# Design review: a nanobody against a DUF3606 domain-containing protein

The starting design was a 125-residue nanobody (VHH) that could not be placed reliably on its target, a DUF3606 domain-containing protein from Cyclobacteriaceae. Every structure here was modeled, and every statement about binding is a prediction drawn from those models, with nothing measured.

Target sequence: MDENEDSVGEILYKNSGMRLEEWIAMVQIMEFDSKDKMIEFLMENEGLTHRVAHFIAFKAFSRIKRERNE

Starting design: EVQLVESGGGLVQPGGSLRLSCAASGFTISKAAMSWVRQAPGKGLEWIGRIIPGDSTRYNPSLKSLVTISRDNSKNTLYLQMNSLRAEDTATYYCARQRSFRNRRGGSADDYDYWGQGTTVTVSS

Modelled complex:
Amino acid sequence: MDENEDSVGEILYKNSGMRLEEWIAMVQIMEFDSKDKMIEFLMENEGLTHRVAHFIAFKAFSRIKRERNE
Amino acid sequence: EVQLVESGGGLVQPGGSLRLSCAASGFTISKAAMSWVRQAPGKGLEWIGRIIPGDSTRYNPSLKSLVTISRDNSKNTLYLQMNSLRAEDTATYYCARQRSFRNRRGGSADDYDYWGQGTTVTVSS
């Protein structure tokens, strides 16, 4: 894990009671149509900051792109 | 249209076990945050626990050792396993879909956008 991932994970756990891995797994299973829709959900529905929502979406969507290339 | 239908309630002896079911239609249960909530006669809502996408569960600390929430995605069905039942567990048990995925202790109806009709459990000798 890099330093930014550790910092986001700490903020998420403190503020939401859920670990970063839980957030990423959850949004991947929900199968959002786009990164923008995922970010919108995280900010509007869950009240996350843009920085945190963008980080989660980046991690989740990067895994989706790699899987699609198979 | 979203529907949630609970079943499996009934009369059970103290010390017994019971598994409740919640059949979902109109949405994919594995992509939702789902709670079990109960209401004893004359009492308010008491949150039992929840499951979110990815199968992470959280429980009311006072009930944690007695309950287990699971789901069967092939049947679009949520379950509540209850053990060591006591008279104080007599209640109507509801499944409900959460508005938010964050860890919440949902004692308010406003925390959920859809509810089942409930299934009644009576624990009596």
């Amino acid at each position: 894990m890099d330093e930014n991932e550790d910092s986001v994970g700490e903020i998420l756990y403190k503020n939401s009671g859920m670990r970063l891995e839980e957030w990423i797994a959850m949004v991947q299973i929900m199968e959002f149509d786009s990164k923008d829709k995922m970010i919108e959900f995280l900010m509007e529905n869950e009240g996350l900051t843009h920085r945190v929502a963008h980080f989660i979406a980046f991690k989740a969507f990067s895994r989706i792109k790699r899987e699609r290339n198979e | 249209e979203v529907q949630l239908v609970e079943s499996g309630g009934g009369l059970v002896q103290p010390g017994g076990s019971l598994r409740l079911s919640c059949a979902a239609s109109g949405f994919t249960i594995s992509k939702a945050a789902m709670s079990w909530v109960r209401q004893a006669p004359g009492k308010g809502l008491e949150w039992i626990g929840r499951i979110i996408p990815g199968d992470s569960t959280r429980y009311n600390p006072s009930l944690k050792s007695l309950v287990t929430i699971s789901r069967d995605n092939s049947k679009n069905t949520l379950y509540l396993q209850m053990n060591s039942l006591r008279a104080e567990d007599t209640a109507t048990y509801y499944c409900a879909r959460q508005r938010s995925f964050r860890n919440r202790r949902g004692g308010s109806a406003d925390d959920y956008d859809y509810w089942g009709q409930g299934t009644t459990v009576t624990v009596s000798s």

Residues are numbered sequentially along each chain, without an antibody numbering scheme. Each candidate was made by mutating the running best, which at first was the starting design.

## 1. P53I

For the binder carrying P53I, association with the target was predicted to be less favorable than for the running best. The mutation exchanged a rigid proline in CDR2 for a branched hydrophobic side chain. Neither version had a dependable pose, so contacts could not explain the decline. The starting design was kept.

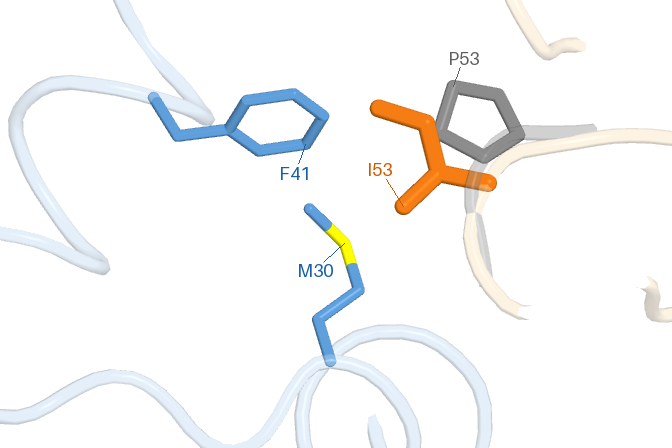
P53I near target M30 and F41, with the old binder laid onto the new pose, the old side chain in gray, the new one in orange and target residues in blue. In every panel, a dashed line is a polar contact in that particular model; the text follows the consensus of the predictions, so the two can differ.

## 2. K31W

The K31W variant showed poorer predicted binding. A large aromatic ring replaced a flexible, positively charged side chain in CDR1, and the binder's placement remained uncertain. No particular interaction could be blamed, and K31 stayed.

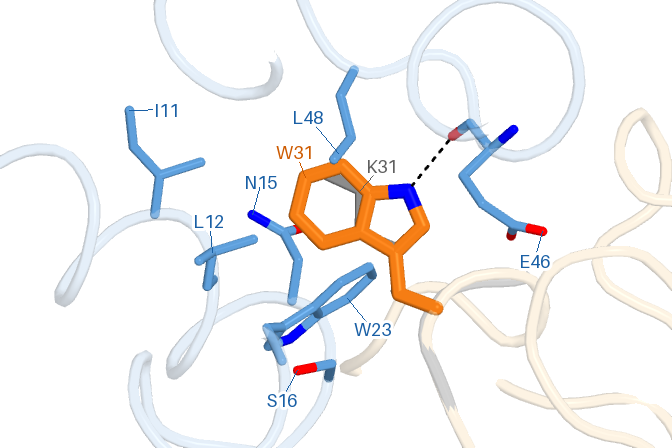
K31W with target residues including N15, S16, W23 and E46, with the old binder laid onto the new pose.

## 3. R58H

Against the running best, R58H was predicted to bind far more strongly. With this CDR2 mutation the binder took up a credible pose, in which H58 formed a hydrogen bond to E22 on a target helix.

Arginine can also pair with glutamate, so charge alone was an unlikely explanation. The shorter histidine may have offered a hydrogen bond at a distance that let the neighboring loops settle, although there was no reliable earlier pose for comparison. R58H was carried forward.

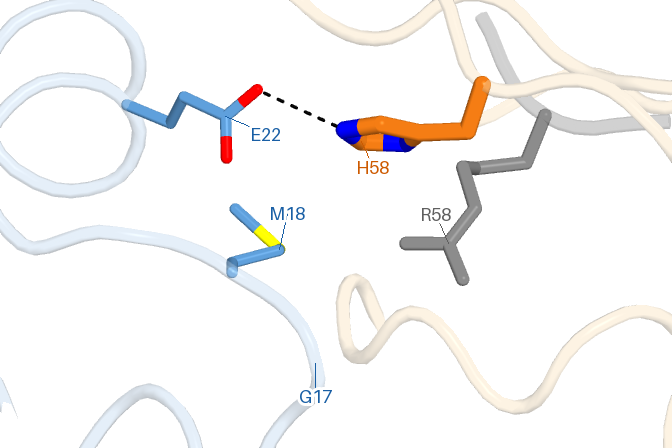
R58H with target G17, M18 and E22.

## 4. N103S

With N103S, modeled association was disfavored relative to the running best. In CDR3, both asparagine and serine made a backbone-to-backbone hydrogen bond with target S16 and rested against target G17.

The difference appeared nearby, where binder S100 lost its hydrogen bond to target E46. This suggested that asparagine helped hold the shape of CDR3 beyond its own contacts. N103 was retained.

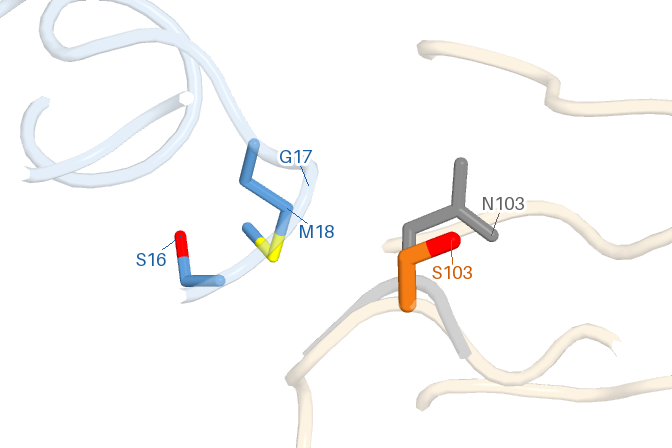
N103S beside target S16, G17 and M18.

## 5. K31H

The K31H variant showed essentially unchanged predicted binding. Binder K31 had lain against target M30 and formed a salt bridge with target E31. Histidine gave up the salt bridge, but hydrogen-bonded to the backbone of target I29 and packed along I29, M30 and E31.

The new contacts apparently made up for the lost charge pair. With no clear gain, the running best kept its lysine.

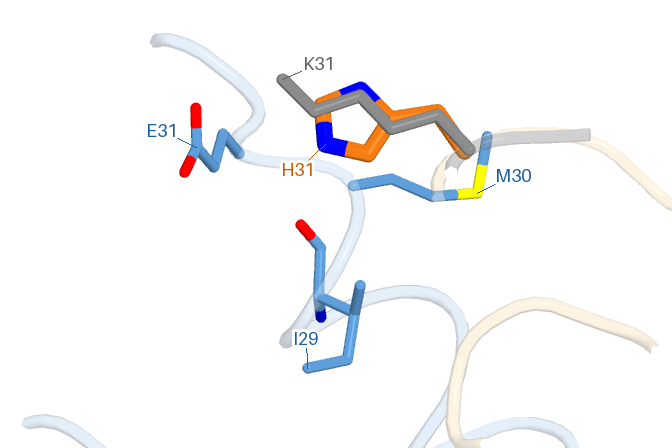
K31H with target I29, M30 and E31.

## 6. R102Q

Compared with the running best, R102Q gave stronger predicted binding. The CDR3 arginine had touched target S16 and hydrogen-bonded to the backbone of target E46. Glutamine preserved those interactions, while adding packing against target W23 and a hydrogen bond to the E46 side chain.

A neutral amide thus seemed to suit this site better than a positive charge, even beside a glutamate, probably because its length and hydrogen-bonding geometry fitted the space. R102Q joined R58H in the running best.

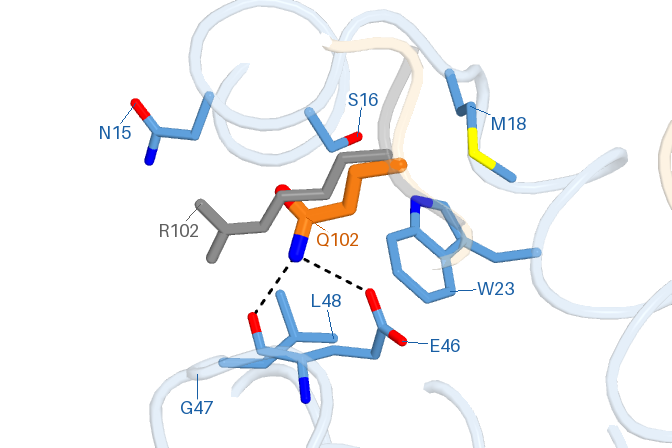
R102Q among target residues including S16, W23 and E46.

## 7. Q102H

For the binder carrying Q102H, predicted association was strongly disfavored. Histidine still met target S16 and W23, and it both packed against and hydrogen-bonded to target E46, but the bond to the E46 backbone was gone.

Next door, binder N103 lost its backbone bond with target S16 and its contact with G17, while binder R104 came to rest on S16. The rigid ring appeared to fit only by displacing the adjoining stretch of CDR3. Q102 stayed.

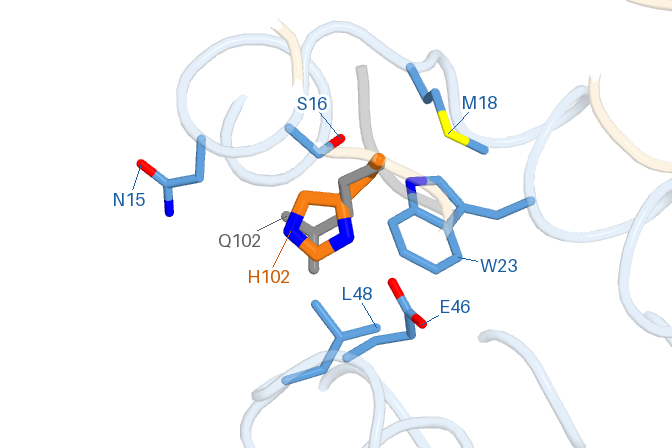
Q102H with target residues including S16, W23 and E46.

## 8. Q102Y

The Q102Y variant showed much poorer computed binding. Where glutamine had linked target S16, W23 and E46, tyrosine left the binder without a trustworthy placement. Its bulky ring may have been too large for the site, in line with the histidine result, but no specific clash could be established. The mutation was dropped.

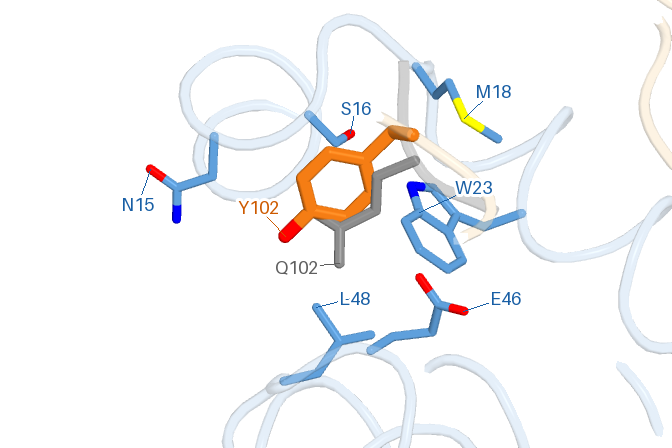
Q102Y with target residues including S16, M18, W23 and E46.

## 9. R50I

Set against the running best, R50I was predicted to be weaker. R50, in CDR2, had only grazed target M18, and isoleucine made no consistent contact with the target.

Binder Q102 gained packing on target M18, and binder N103 gained a hydrogen bond to the backbone of target G17, so the direct contacts did not account for the decline. Arginine may have had a supporting role in arranging the binder's loops. It was kept.

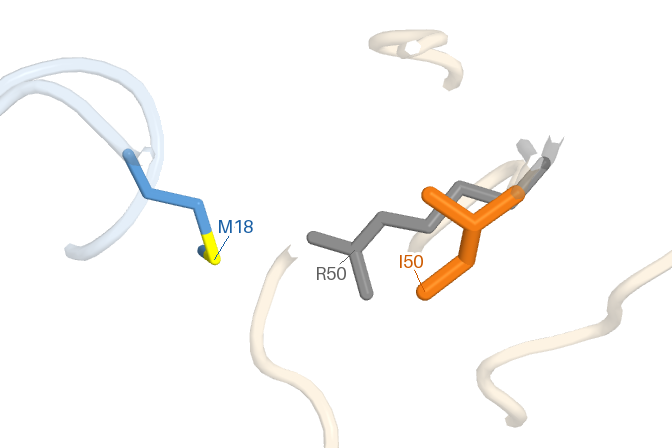
R50I near target M18.

## 10. R50W

With R50W, association was heavily disfavored in the model. Tryptophan packed against target M18, which arginine had only brushed. That closer contact apparently could not offset the removal of arginine or the cost of accommodating a large ring. As with isoleucine, a hydrophobic side chain was a poor substitute, and R50 remained.

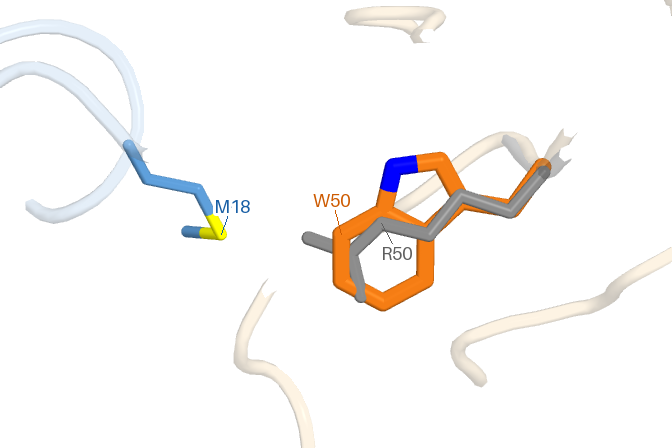
R50W beside target M18.

## 11. F101K

The F101K variant showed far poorer predicted binding. F101, in CDR3, had nestled against target M26, M30, F41 and E46, while its backbone hydrogen-bonded to E46. With lysine, the binder no longer had a well-defined pose.

The target's methionines and phenylalanine formed a hydrophobic patch well suited to an aromatic ring. Lysine probably covered it poorly and brought a charge that was costly to bury. F101 was retained.

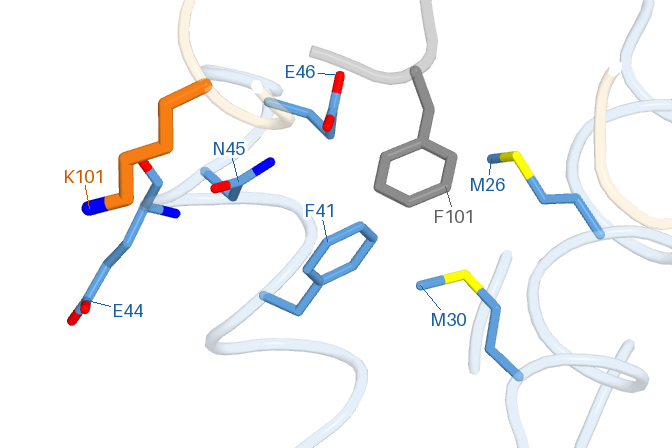
F101K laid onto the earlier design's pose, with target residues including M26, M30, F41 and E46.

## 12. R99Y

Relative to the running best, R99Y was predicted to bind much more weakly. This CDR3 position kept its backbone hydrogen bond to target N45, but the residues after it lost contacts: binder S100 its bond to target E46, F101 its packing on target M30, and Q102 its packing on target S16.

Binder K31 gained packing on target E31, and binder R50 engaged target M18 and the S16 backbone. The pattern suggested a shifted interface, with gains elsewhere too small to repay the loosening of CDR3. R99 stayed.

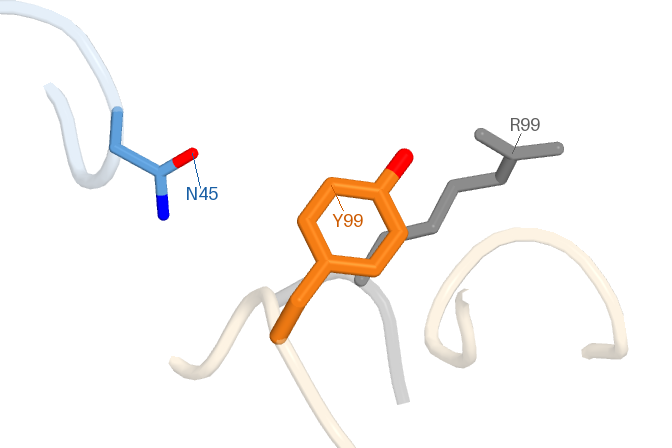
R99Y near target N45.

## 13. N103G

For the binder carrying N103G, computed association was far less favorable than for the running best. Glycine only skimmed target S16, losing the backbone hydrogen bond there and the packing on target G17. Binder Q102 gained a bond from its own backbone to target E46.

Glycine can make the same backbone bonds as asparagine, so the loss probably reflected a more flexible loop that no longer held its position. N103 was kept.

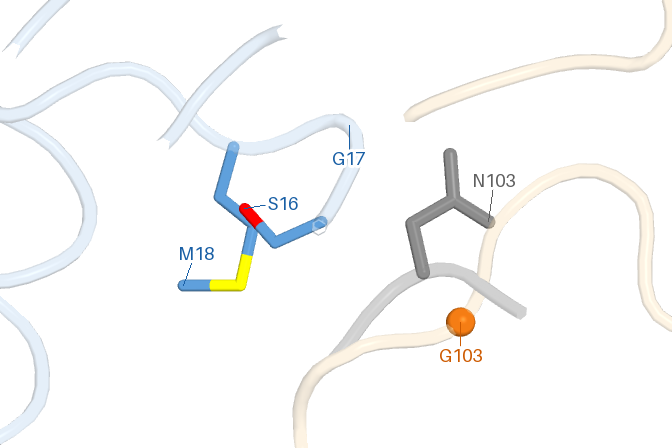
N103G beside target S16, G17 and M18.

## 14. I52A

The I52A variant showed about the same predicted binding. I52, in CDR2, had made only glancing contact with target M18 and M26, and alanine had no lasting contact at all. Binder H58 picked up a hydrogen bond to the backbone of target G17.

Either the isoleucine contributed little or the new bond compensated for it. The mutation was not carried forward.

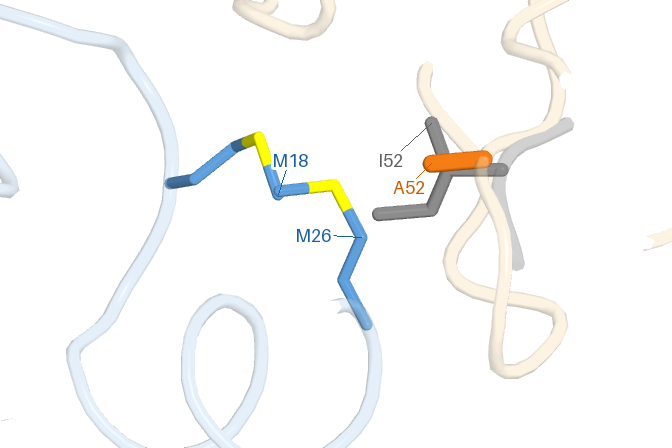
I52A with target M18 and M26.

## 15. R50E

Against the running best, R50E gave far weaker modeled binding. The faint contact with target M18 disappeared, which seemed too small a change to explain the result.

Reversing the charge may have been unfavorable near a target surface bearing E22 and E46, or it may have disturbed the binder's own loops. Every replacement tried here removed the positive charge and fared worse, though size and shape changed too. R50 stayed.

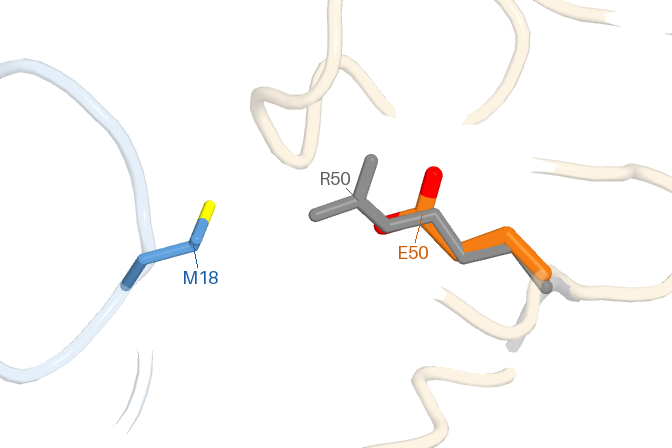
R50E near target M18.

## 16. F101R

With F101R, predicted association was sharply disfavored. As with lysine, the binder could not be placed with confidence once the ring lying on target M26, M30 and F41 was removed. Although target E46 was close by, the results suggested that this position needed hydrophobic packing far more than a complementary charge. F101 was kept.

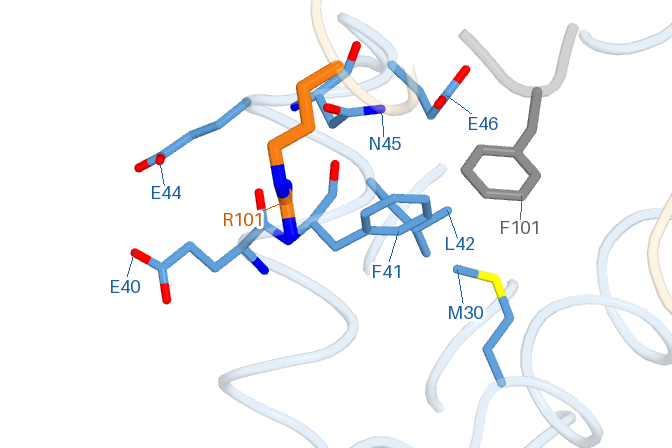
F101R laid onto the earlier design's pose, with target residues including M30, F41 and E46.

## 17. Q102N

The Q102N variant showed much poorer predicted binding. Asparagine kept the amide but shortened its reach by a methylene group. It still touched target S16, but lost target W23 and hydrogen-bonded to the backbone of target N15. Only its own backbone now bonded to target E46.

Amide chemistry alone therefore seemed insufficient, and glutamine's length was probably needed to reach E46 while lying against W23. Q102 remained.

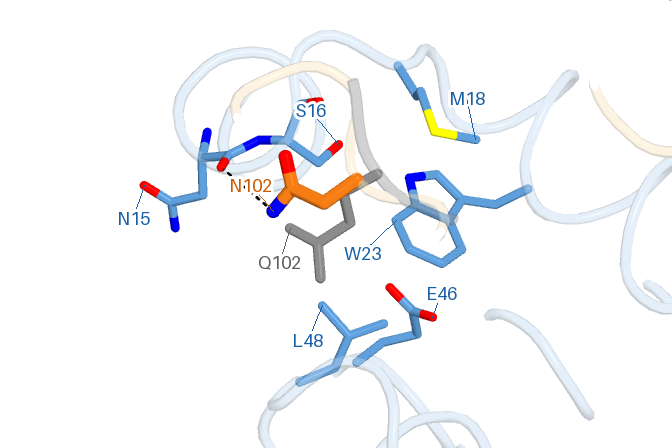
Q102N with target residues including N15, S16, W23 and E46.

## 18. P53T

Compared with the running best, P53T was predicted to be far weaker. The CDR2 proline had sat against M26, I29 and M30 on a target helix. Threonine kept M26 and I29 but lost M30.

Proline's compact ring probably both fitted this surface and restrained the loop. The earlier decline with isoleucine was consistent with that reading, although it came from a binder with no reliable pose. P53 was retained.

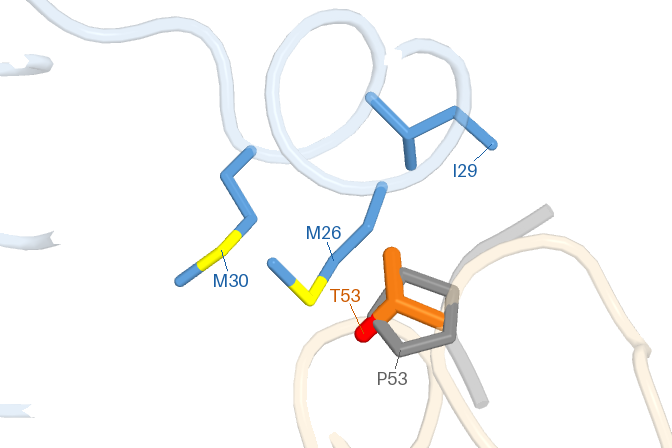
P53T against target M26, I29 and M30.

## The best design and what the target favors

The best design overall carried R58H and R102Q. It was predicted to bind far better than the start, with moderate confidence in the modeled interface.

Final design: EVQLVESGGGLVQPGGSLRLSCAASGFTISKAAMSWVRQAPGKGLEWIGRIIPGDSTHYNPSLKSLVTISRDNSKNTLYLQMNSLRAEDTATYYCARQRSFQNRRGGSADDYDYWGQGTTVTVSS

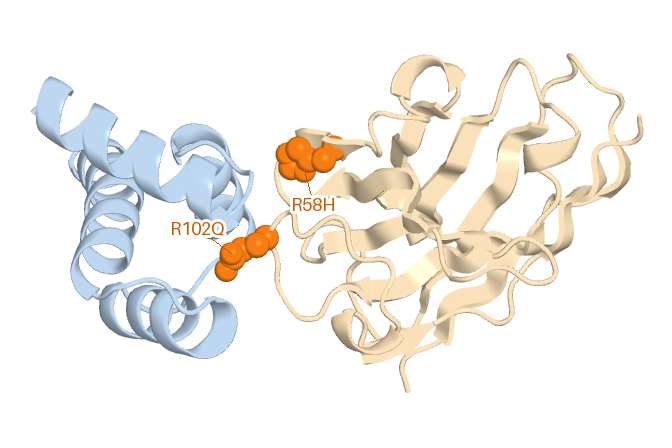
The whole final complex, with the target in pale blue, the binder in pale orange and the side chains changed by R58H and R102Q as orange spheres.

The predictions favored an interface centered on CDR3. Binder F101 supplied an aromatic ring for target M26, M30 and F41, while Q102 supplied an amide long enough to link target W23 and E46. Binder S100 also hydrogen-bonded to E46. On either side, binder R99 and N103 bonded through their backbones to target N45 and S16, respectively, yet their side chains mattered too, probably by shaping the loop.

In CDR2, the models favored histidine at 58 facing target E22, which binder S56 also hydrogen-bonded, along with proline at 53 against the hydrophobic helix face. They preferred arginine at 50 despite its scant contact. There was more latitude at binder positions 31 and 52, where histidine and alanine, respectively, were tolerated.

The predictions argued against a positive charge at binder position 101, rings or a shorter amide at 102, glycine or serine at 103, and tyrosine at 99. They also disfavored hydrophobic or acidic replacements at 50, branched replacements at 53 and, in the starting design, tryptophan at 31. Overall, they favored keeping CDR3 seated on the target over adding contacts elsewhere.